Biochemist: What surface does this minibinder cover on its target, limonene-1,2-epoxide hydrolase? The binder has 94 residues, and these are the sequences.

Target: MARRFEQFKAVIDAWERKDGAFVLDAMTDDVVWHYAAAIAPPARGKAEAAALIERFAADMHAVEWTIVAHAETADRLFVEGTDAYDTSEGQRVAYPYAGVIDFRGEQICGWRDYVDARTIERLRAGKPRPDHIEDLIAREAA

Starting binder: GSDDDDNDPSPEARARRRELDAQLKRLARQGRRLLAGALKRGTPEDQAFAAVLRNILLMIQNARRERKLRQMEEVVADASETLSEIEALAAELS

Structure prediction before any mutation:
């Protein structure tokens, strides 16, 4: 059974086509979105999530979010994947991603993004991709 | 606010940091055990568990090094919940 994976995949697909309204409608009113878990304060509630979606859409282009592996309970999804996008400055960045997504009914109530902020910072500054992530970002979707 | 508490030198804040550090040490041991199990089993589900576990272990390491109260509290809460759920699901799937 992959119910939660399919629900999350629909949200990712909407994000890739810049359908922010679909992404936002997939969240509960009290969603907590840790877009940089334990690194930055989360977005709490739909108003803050909407603002975050607008900020990301303005700064990330040609987005490719690939889910490579996943596991789920009734209301929680664990994800391994890769994030890739073009920055507004023209840099293509790609890096490994892990996530934990919590659901209530058919909606996301929690979303924790785990990323290596130092690697992302270096990639956005135009530094070469580290050799040790090349095999990870080349993997095909599950 | 809670940001002011991050650098509080008071005896109470020092005691709270020690307590949180002890909790983080216990969570790190649990996380390393779960990661080793996931790597040994190596199923597709275990790959997702391993990715999350590696990040949680890094967050614990950073929180223990930086000793900021709010960060330590958030990492303890996040790790406690997530490690328990991974442990339960991994047992169910094995």
């Amino acid at each position: 059974m992959a119910r939660r994976f399919e629900q999350f995949k629909a949200v990712i697909d909407a994000w890739e086509r810049k359908d922010g309204a679909f992404v936002l409608d997939a969240m509960t009113d009290d969603v907590v979105w840790h877009y940089a878990a334990a690194i930055a304060p989360p977005a709490r509630g739909k108003a803050e999530a909407a603002a975050l979606i607008e900020r990301f859409a303005a700064d990330m282009h040609a987005v490719e979010w690939t889910i490579v592996a996943h596991a789920e309970t009734a209301d929680r999804l664990f994800v391994e994947g890769t994030d890739a996008y073009d920055t507004s400055e023209g840099q293509r960045v790609a890096y490994p991603y892990a996530g934990v997504i919590d659901f209530r009914g058919e909606q996301i109530c929690g979303w924790r993004d785990y990323v290596d902020a130092r690697t992302i910072e270096r990639l956005r500054a135009g530094k070469p991709r580290p050799d040790h992530i090349e095999d990870l970002i080349a993997r095909e979707a599950a | 606010g809670s940001d002011d508490d991050d650098n509080d030198p008071s005896p109470e804040a020092r005691a709270r940091r020690r307590e949180l550090d002890a909790q983080l040490k216990r969570l790190a041991r649990q996380g390393r055990r779960l990661l080793a199990g996931a790597l040994k089993r190596g199923t597709p589900e275990d790959q997702a568990f391993a990715a999350v576990l590696r990040n949680i272990l890094l967050m614990i390491q950073n929180a223990r090094r930086e000793r900021k109260l709010r960060q330590m509290e958030e990492v303890v809460a996040d790790a406690s919940e997530t490690l328990s759920e991974i442990e339960a699901l991994a047992a169910e799937l094995s």

Structural biologist: It covers a stretch of beta strands and the loops beside them, where nonpolar and aromatic side chains lie among charged ones. The binder lays its third and fourth helices across this surface. None of these designs has been made or assayed, so all structures and outcomes are predictions.

Biochemist: The first trial is Glu74Ala, in the binder's fourth helix. What does it do?

Structural biologist: Glu74 has no lasting contact with the target. The variant is about as good a predicted binder as the start, which remains the current lead. Alanine only grazes target Ala38, so little seems to be gained or lost.

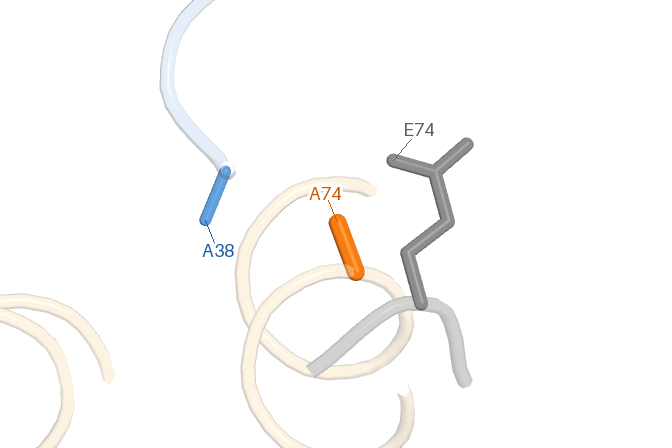
Glu74Ala near target Ala38, with the old side chain in gray, the new one in orange and the target in blue. Dashes in these pictures mark polar contacts in a single prediction; the text counts only contacts that most of the models share.

Biochemist: What about reversing a charge on that helix with Glu81Arg?

Structural biologist: Glu81 rests against target Arg76 and forms a salt bridge with it. The replacement gives a better predicted binder, which becomes the current lead. Arg81 pairs with target Asp102 and leans on target Arg112, while binder Thr82 gains a hydrogen bond to target Tyr114. Those changes may help here, but the picture is mixed: Arg81 sits near the positive charges of both target arginines, and binder Asp78 loses its salt bridge to Arg112.

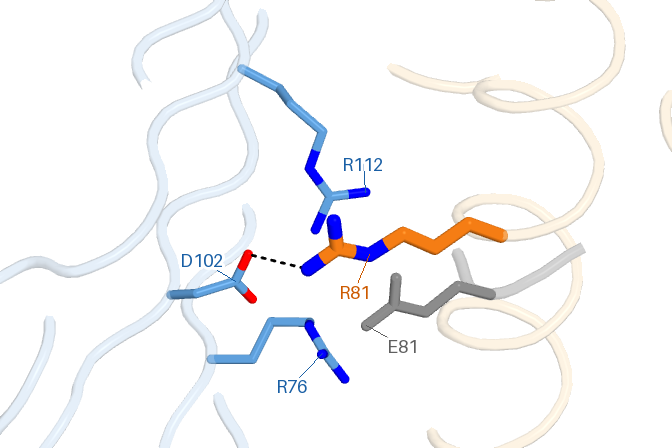
Glu81Arg with target Arg76, Asp102 and Arg112.

Biochemist: Next door, Thr82Ser removes a methyl group. How does that fare?

Structural biologist: Thr82 hydrogen bonds to target Arg112 and Tyr114. This variant is a far poorer predicted binder, so threonine stays. Serine has a hydroxyl too, yet scarcely reaches either partner, and binder Val52 loses contact with Tyr114. The methyl probably fills space and holds the hydroxyl in a useful orientation.

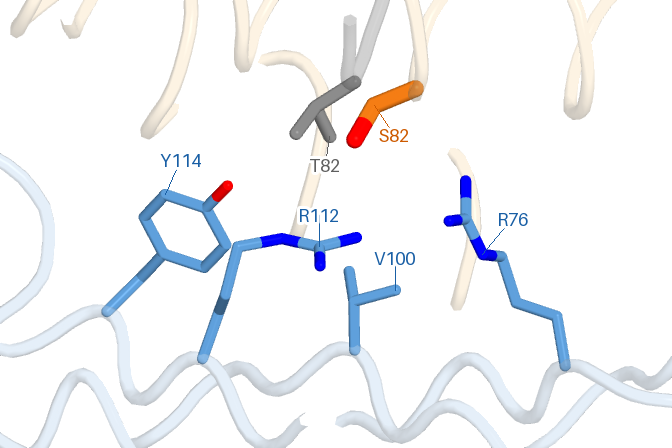
Thr82Ser among target Arg76, Val100, Arg112 and Tyr114.

Biochemist: What happens with Leu58Tyr, Arg81Thr and Glu85Asn together?

Structural biologist: Leu58 just brushes target Asp116, Arg81 pairs with target Asp102, and Glu85 forms salt bridges with target Arg76 and Arg112. The combination is a much poorer predicted binder and is dropped. It cannot be placed reliably on the target, so its contacts are unknown. Removing the charged partners could be responsible, but no single replacement can be blamed.

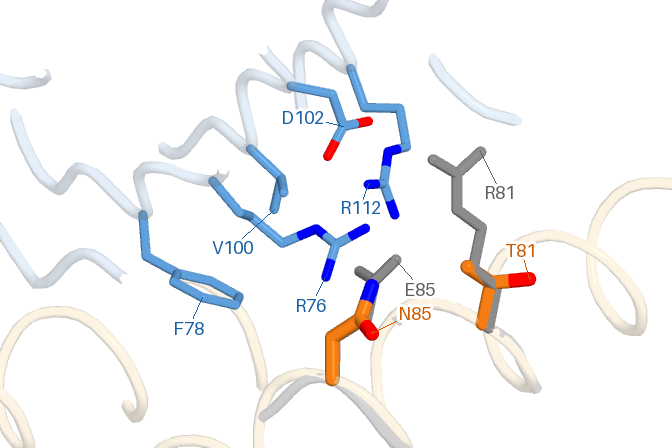
Glu85Asn and Arg81Thr laid onto the earlier design's pose, near target Arg76, Asp102 and Arg112.

Biochemist: And Met59Leu, in the binder's third helix?

Structural biologist: Met59 lies against target Ala38 and Tyr114. With leucine, the design is a better predicted binder and takes over as the current lead. Leu59 keeps Tyr114 and meets target Ile39, while binder Glu74 settles against Ala38. The branched side chain may fit this loop well in the present design, though the contacts offer no firm explanation.

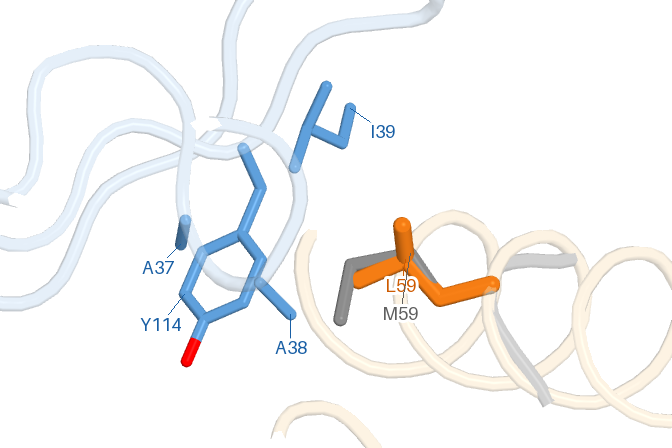
Met59Leu beside target Ala37, Ala38, Ile39 and Tyr114.

Biochemist: At the same position, what comes of Leu59Asp?

Structural biologist: It removes the leucine that touches target Ile39 and Tyr114. The result is a far poorer predicted binder, and leucine is kept. No dependable bound arrangement emerges. Methionine and leucine are both nonpolar, so the likely problem is drawing a carboxylate out of water into a greasy patch.

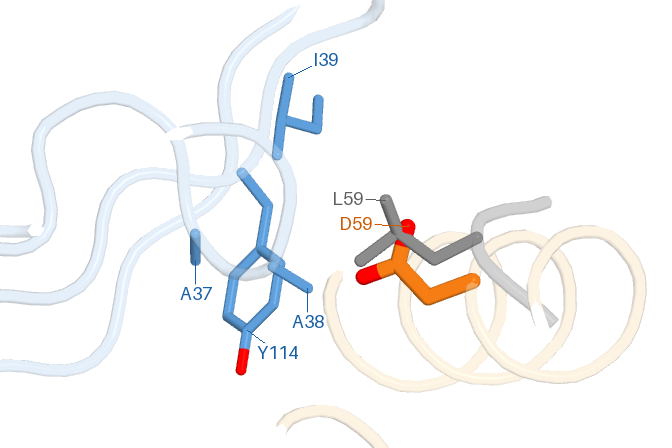
Leu59Asp with target Ala37, Ala38, Ile39 and Tyr114.

Biochemist: The next trial combines Arg67Gly, Glu74Ala and Leu89Ala. Where do those sit, and what follows?

Structural biologist: Arg67 is in a binder loop, with no persistent target contact. On the fourth helix, Glu74 touches target Ala38, and Leu89 spans target Ala71, Glu72, Thr73 and Phe78. Together the replacements make a better predicted binder, and all three pass into the current lead.

Gly67 stays clear of the target, Ala74 retains Ala38, and Ala89 retains only Phe78, while binder Glu92 now reaches Thr73. A smaller residue at 89 might let the helix settle differently, but the credit cannot be divided. Glu74Ala alone made no clear difference in the starting design.

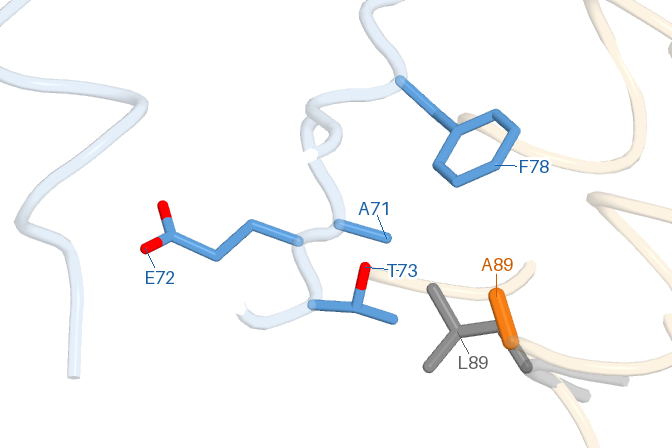
Leu89Ala facing target Ala71, Glu72, Thr73 and Phe78.

Biochemist: How about Gln47Lys, Ile56Trp and Glu85Asp as a set?

Structural biologist: Gln47 rests on target Ala69, Ile56 on target Tyr114, and Glu85 bridges target Arg76 and Arg112. This one is a poorer predicted binder and is set aside. Lys47 only skims target Ala69 and Glu80, and Trp56 finds no stable contact, whereas Asp85 keeps its salt bridges. That suggests lost packing along the third helix, though the trial isolates none of the replacements.

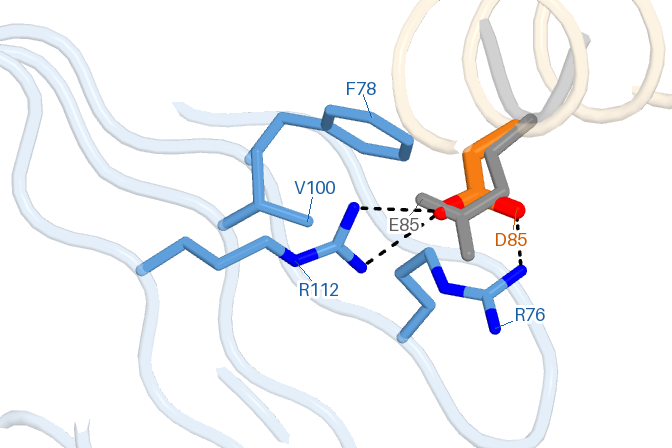
Glu85Asp near target Arg76, Phe78, Val100 and Arg112.

Biochemist: What does adding a hydroxyl through Ala48Ser do?

Structural biologist: Ala48, on the third helix, nestles against target Ala69, His70, Phe78 and Val79. The serine version is neither a better nor a poorer predicted binder, so alanine stays. Serine touches the same residues, presumably because it is small enough for the same space.

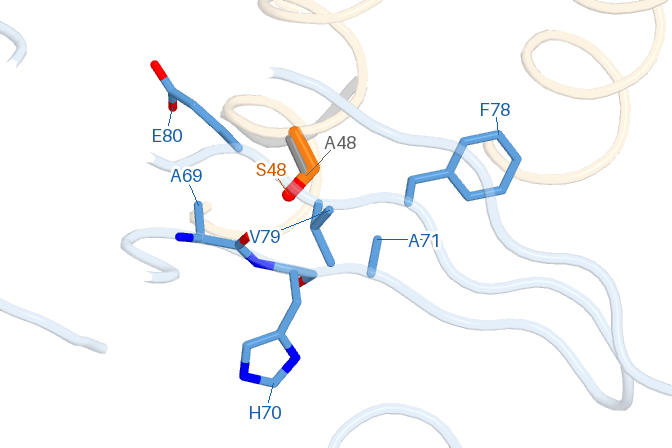
Ala48Ser against target Ala69, His70, Phe78 and Val79.

Biochemist: And a hydroxyl on its neighbor, with Phe49Tyr?

Structural biologist: Phe49 contacts target Ala71 and Phe78. Predicted binding is essentially unchanged, as is the current lead. Tyrosine preserves both contacts, which suggests that the shared ring does the packing and the hydroxyl adds little.

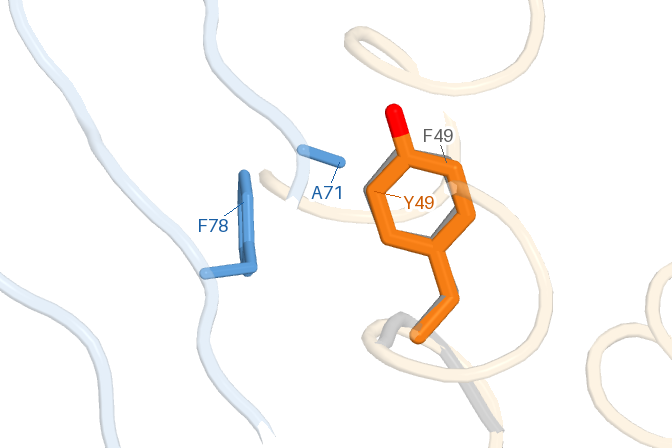
Phe49Tyr beside target Ala71 and Phe78.

Biochemist: Further along that helix, how does Asn55Phe turn out?

Structural biologist: Asn55 lies against target Tyr114. The variant is a comparable predicted binder and is not carried forward. Phenylalanine spreads over target Pro96, Tyr97, Ala98, Tyr114, Val115 and Asp116. The contacts do not explain why this brings no gain, a reminder that a wider footprint need not improve a design.

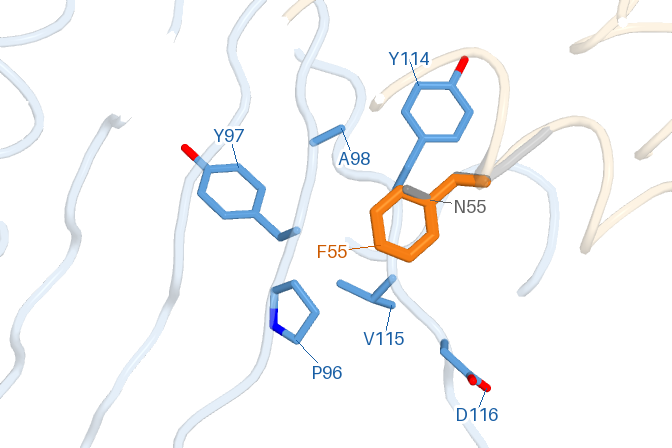
Asn55Phe with target Pro96, Tyr97, Ala98, Tyr114, Val115 and Asp116.

Biochemist: What is the effect of Val52Asn?

Structural biologist: Val52, also on the third helix, sits against target Val100 and Tyr114. Asparagine makes this a far poorer predicted binder, so valine is retained. Asn52 trades that packing for a hydrogen bond to the backbone of target Val79, and binder Asn55 and Asp78 also gain bonds to the target's backbone. These apparently cannot repay the loss of nonpolar contact and the cost of stripping water from an amide.

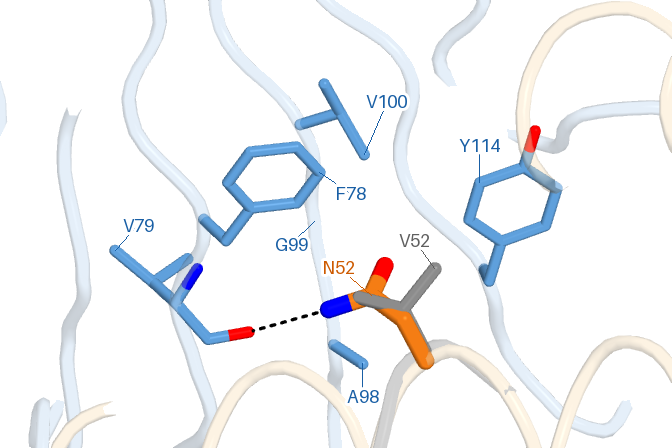
Val52Asn among target Phe78, Val79, Val100 and Tyr114.

Biochemist: Back on the fourth helix, what about Glu85Tyr?

Structural biologist: Glu85 pairs with target Arg76 and Arg112, but also lies near the negative charge of target Asp102. The design comes out as a similar predicted binder, leaving the current lead in place. Tyrosine lies against target Arg76 and Phe78. Binder Asp78 regains its salt bridge to Arg112, while binder Thr82 loses its hydrogen bond there. New packing and rearranged charge pairs may offset the losses.

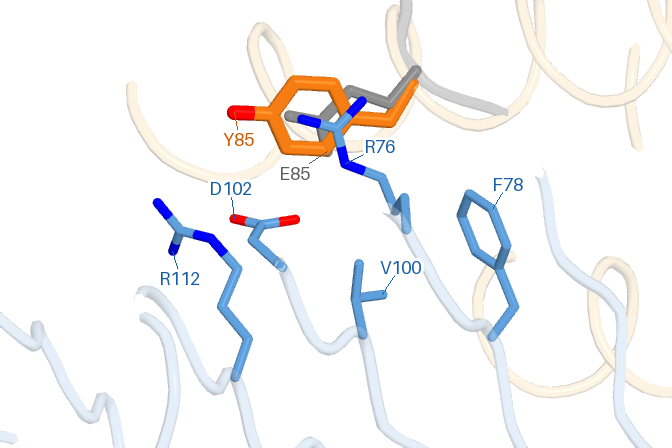
Glu85Tyr with target Arg76, Phe78, Asp102 and Arg112.

Biochemist: How does the adjacent replacement, Ile86Ala, compare?

Structural biologist: Ile86 touches target Phe78. The variant is about level with the current lead as a predicted binder, and isoleucine stays. Alanine still reaches Phe78, so the extra bulk appears dispensable.

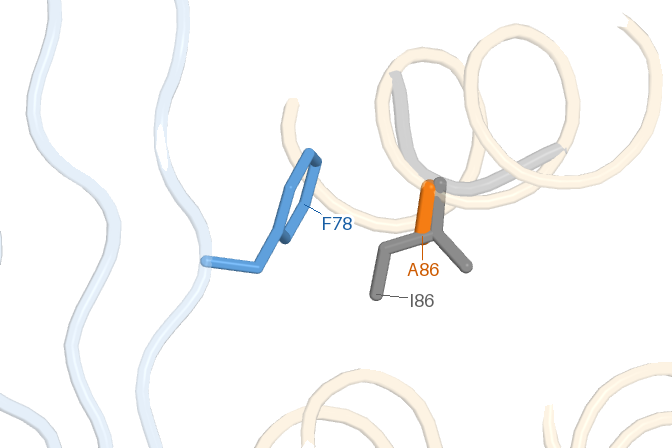
Ile86Ala next to target Phe78.

Biochemist: Leu59Met restores a starting residue. What happens in this setting?

Structural biologist: Leu59 rests on target Ile39 and Tyr114. Methionine gives an equivalent predicted binder, so the current lead keeps leucine. Met59 returns to target Ala38 and Tyr114. Leucine's earlier advantage does not show here, perhaps because other positions have changed, including binder residue 74, which also meets Ala38.

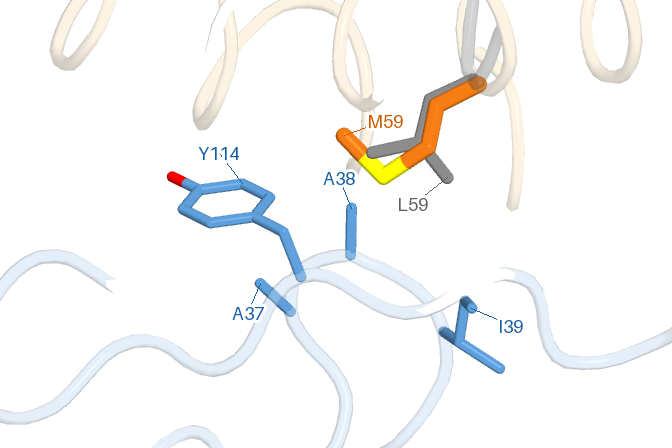
Leu59Met near target Ala37, Ala38, Ile39 and Tyr114.

Biochemist: And restoring the starting charge with Arg81Glu?

Structural biologist: In the current lead, Arg81 leans on target Arg112 despite their like charges, and no longer pairs with target Asp102. The reversal leaves predicted binding much the same, and arginine remains. Glu81 makes only glancing contact with Arg112. Neither residue forms a salt bridge in this setting, which may be why the charge now matters so little.

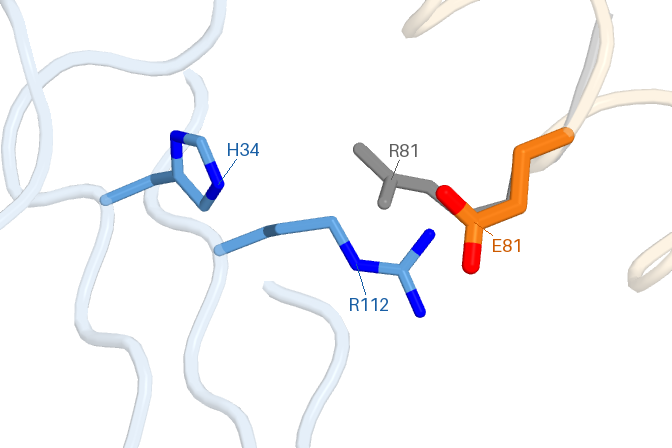
Arg81Glu with target His34 and Arg112.

Biochemist: Which design is best overall?

Structural biologist: The one carrying Met59Leu, Arg67Gly, Glu74Ala, Glu81Arg and Leu89Ala. It is a far better predicted binder than the start, and its interface is modelled with confidence.

Final binder: GSDDDDNDPSPEARARRRELDAQLKRLARQGRRLLAGALKRGTPEDQAFAAVLRNILLLIQNARREGKLRQMEAVVADASRTLSEIEAAAAELS

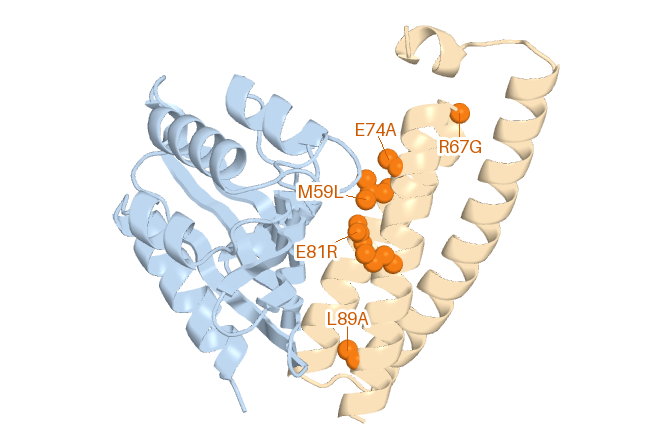
The whole final complex, with the target in pale blue, the binder in pale orange and the side chains that differ from the start as orange spheres.

Biochemist: So what does this target want from a binder?

Structural biologist: Along the binder's third helix, the predictions favor mostly nonpolar packing. That means a small residue at 48 and an aromatic ring at 49 beside target Phe78, valine at 52 against target Val100, and leucine or methionine at 59 by target Tyr114. Binder Gln47 and Ile56 seem worth keeping, though they were only replaced in a group.

On the fourth helix, they favor threonine at 82, hydrogen bonded to target Arg112 and Tyr114. Position 85 can meet target Arg76 with either glutamate or tyrosine, alanine suffices at 74, 86 and 89, and the value of arginine at 81 depends on the rest of the design.

The predictions argue against asparagine at 52, aspartate at 59, serine at 82, and the joint replacement of Leu58, Arg81 and Glu85 with tyrosine, threonine and asparagine. They favor preserving the close nonpolar fit and the well-placed threonine over simply adding contact area or hydrogen bonds.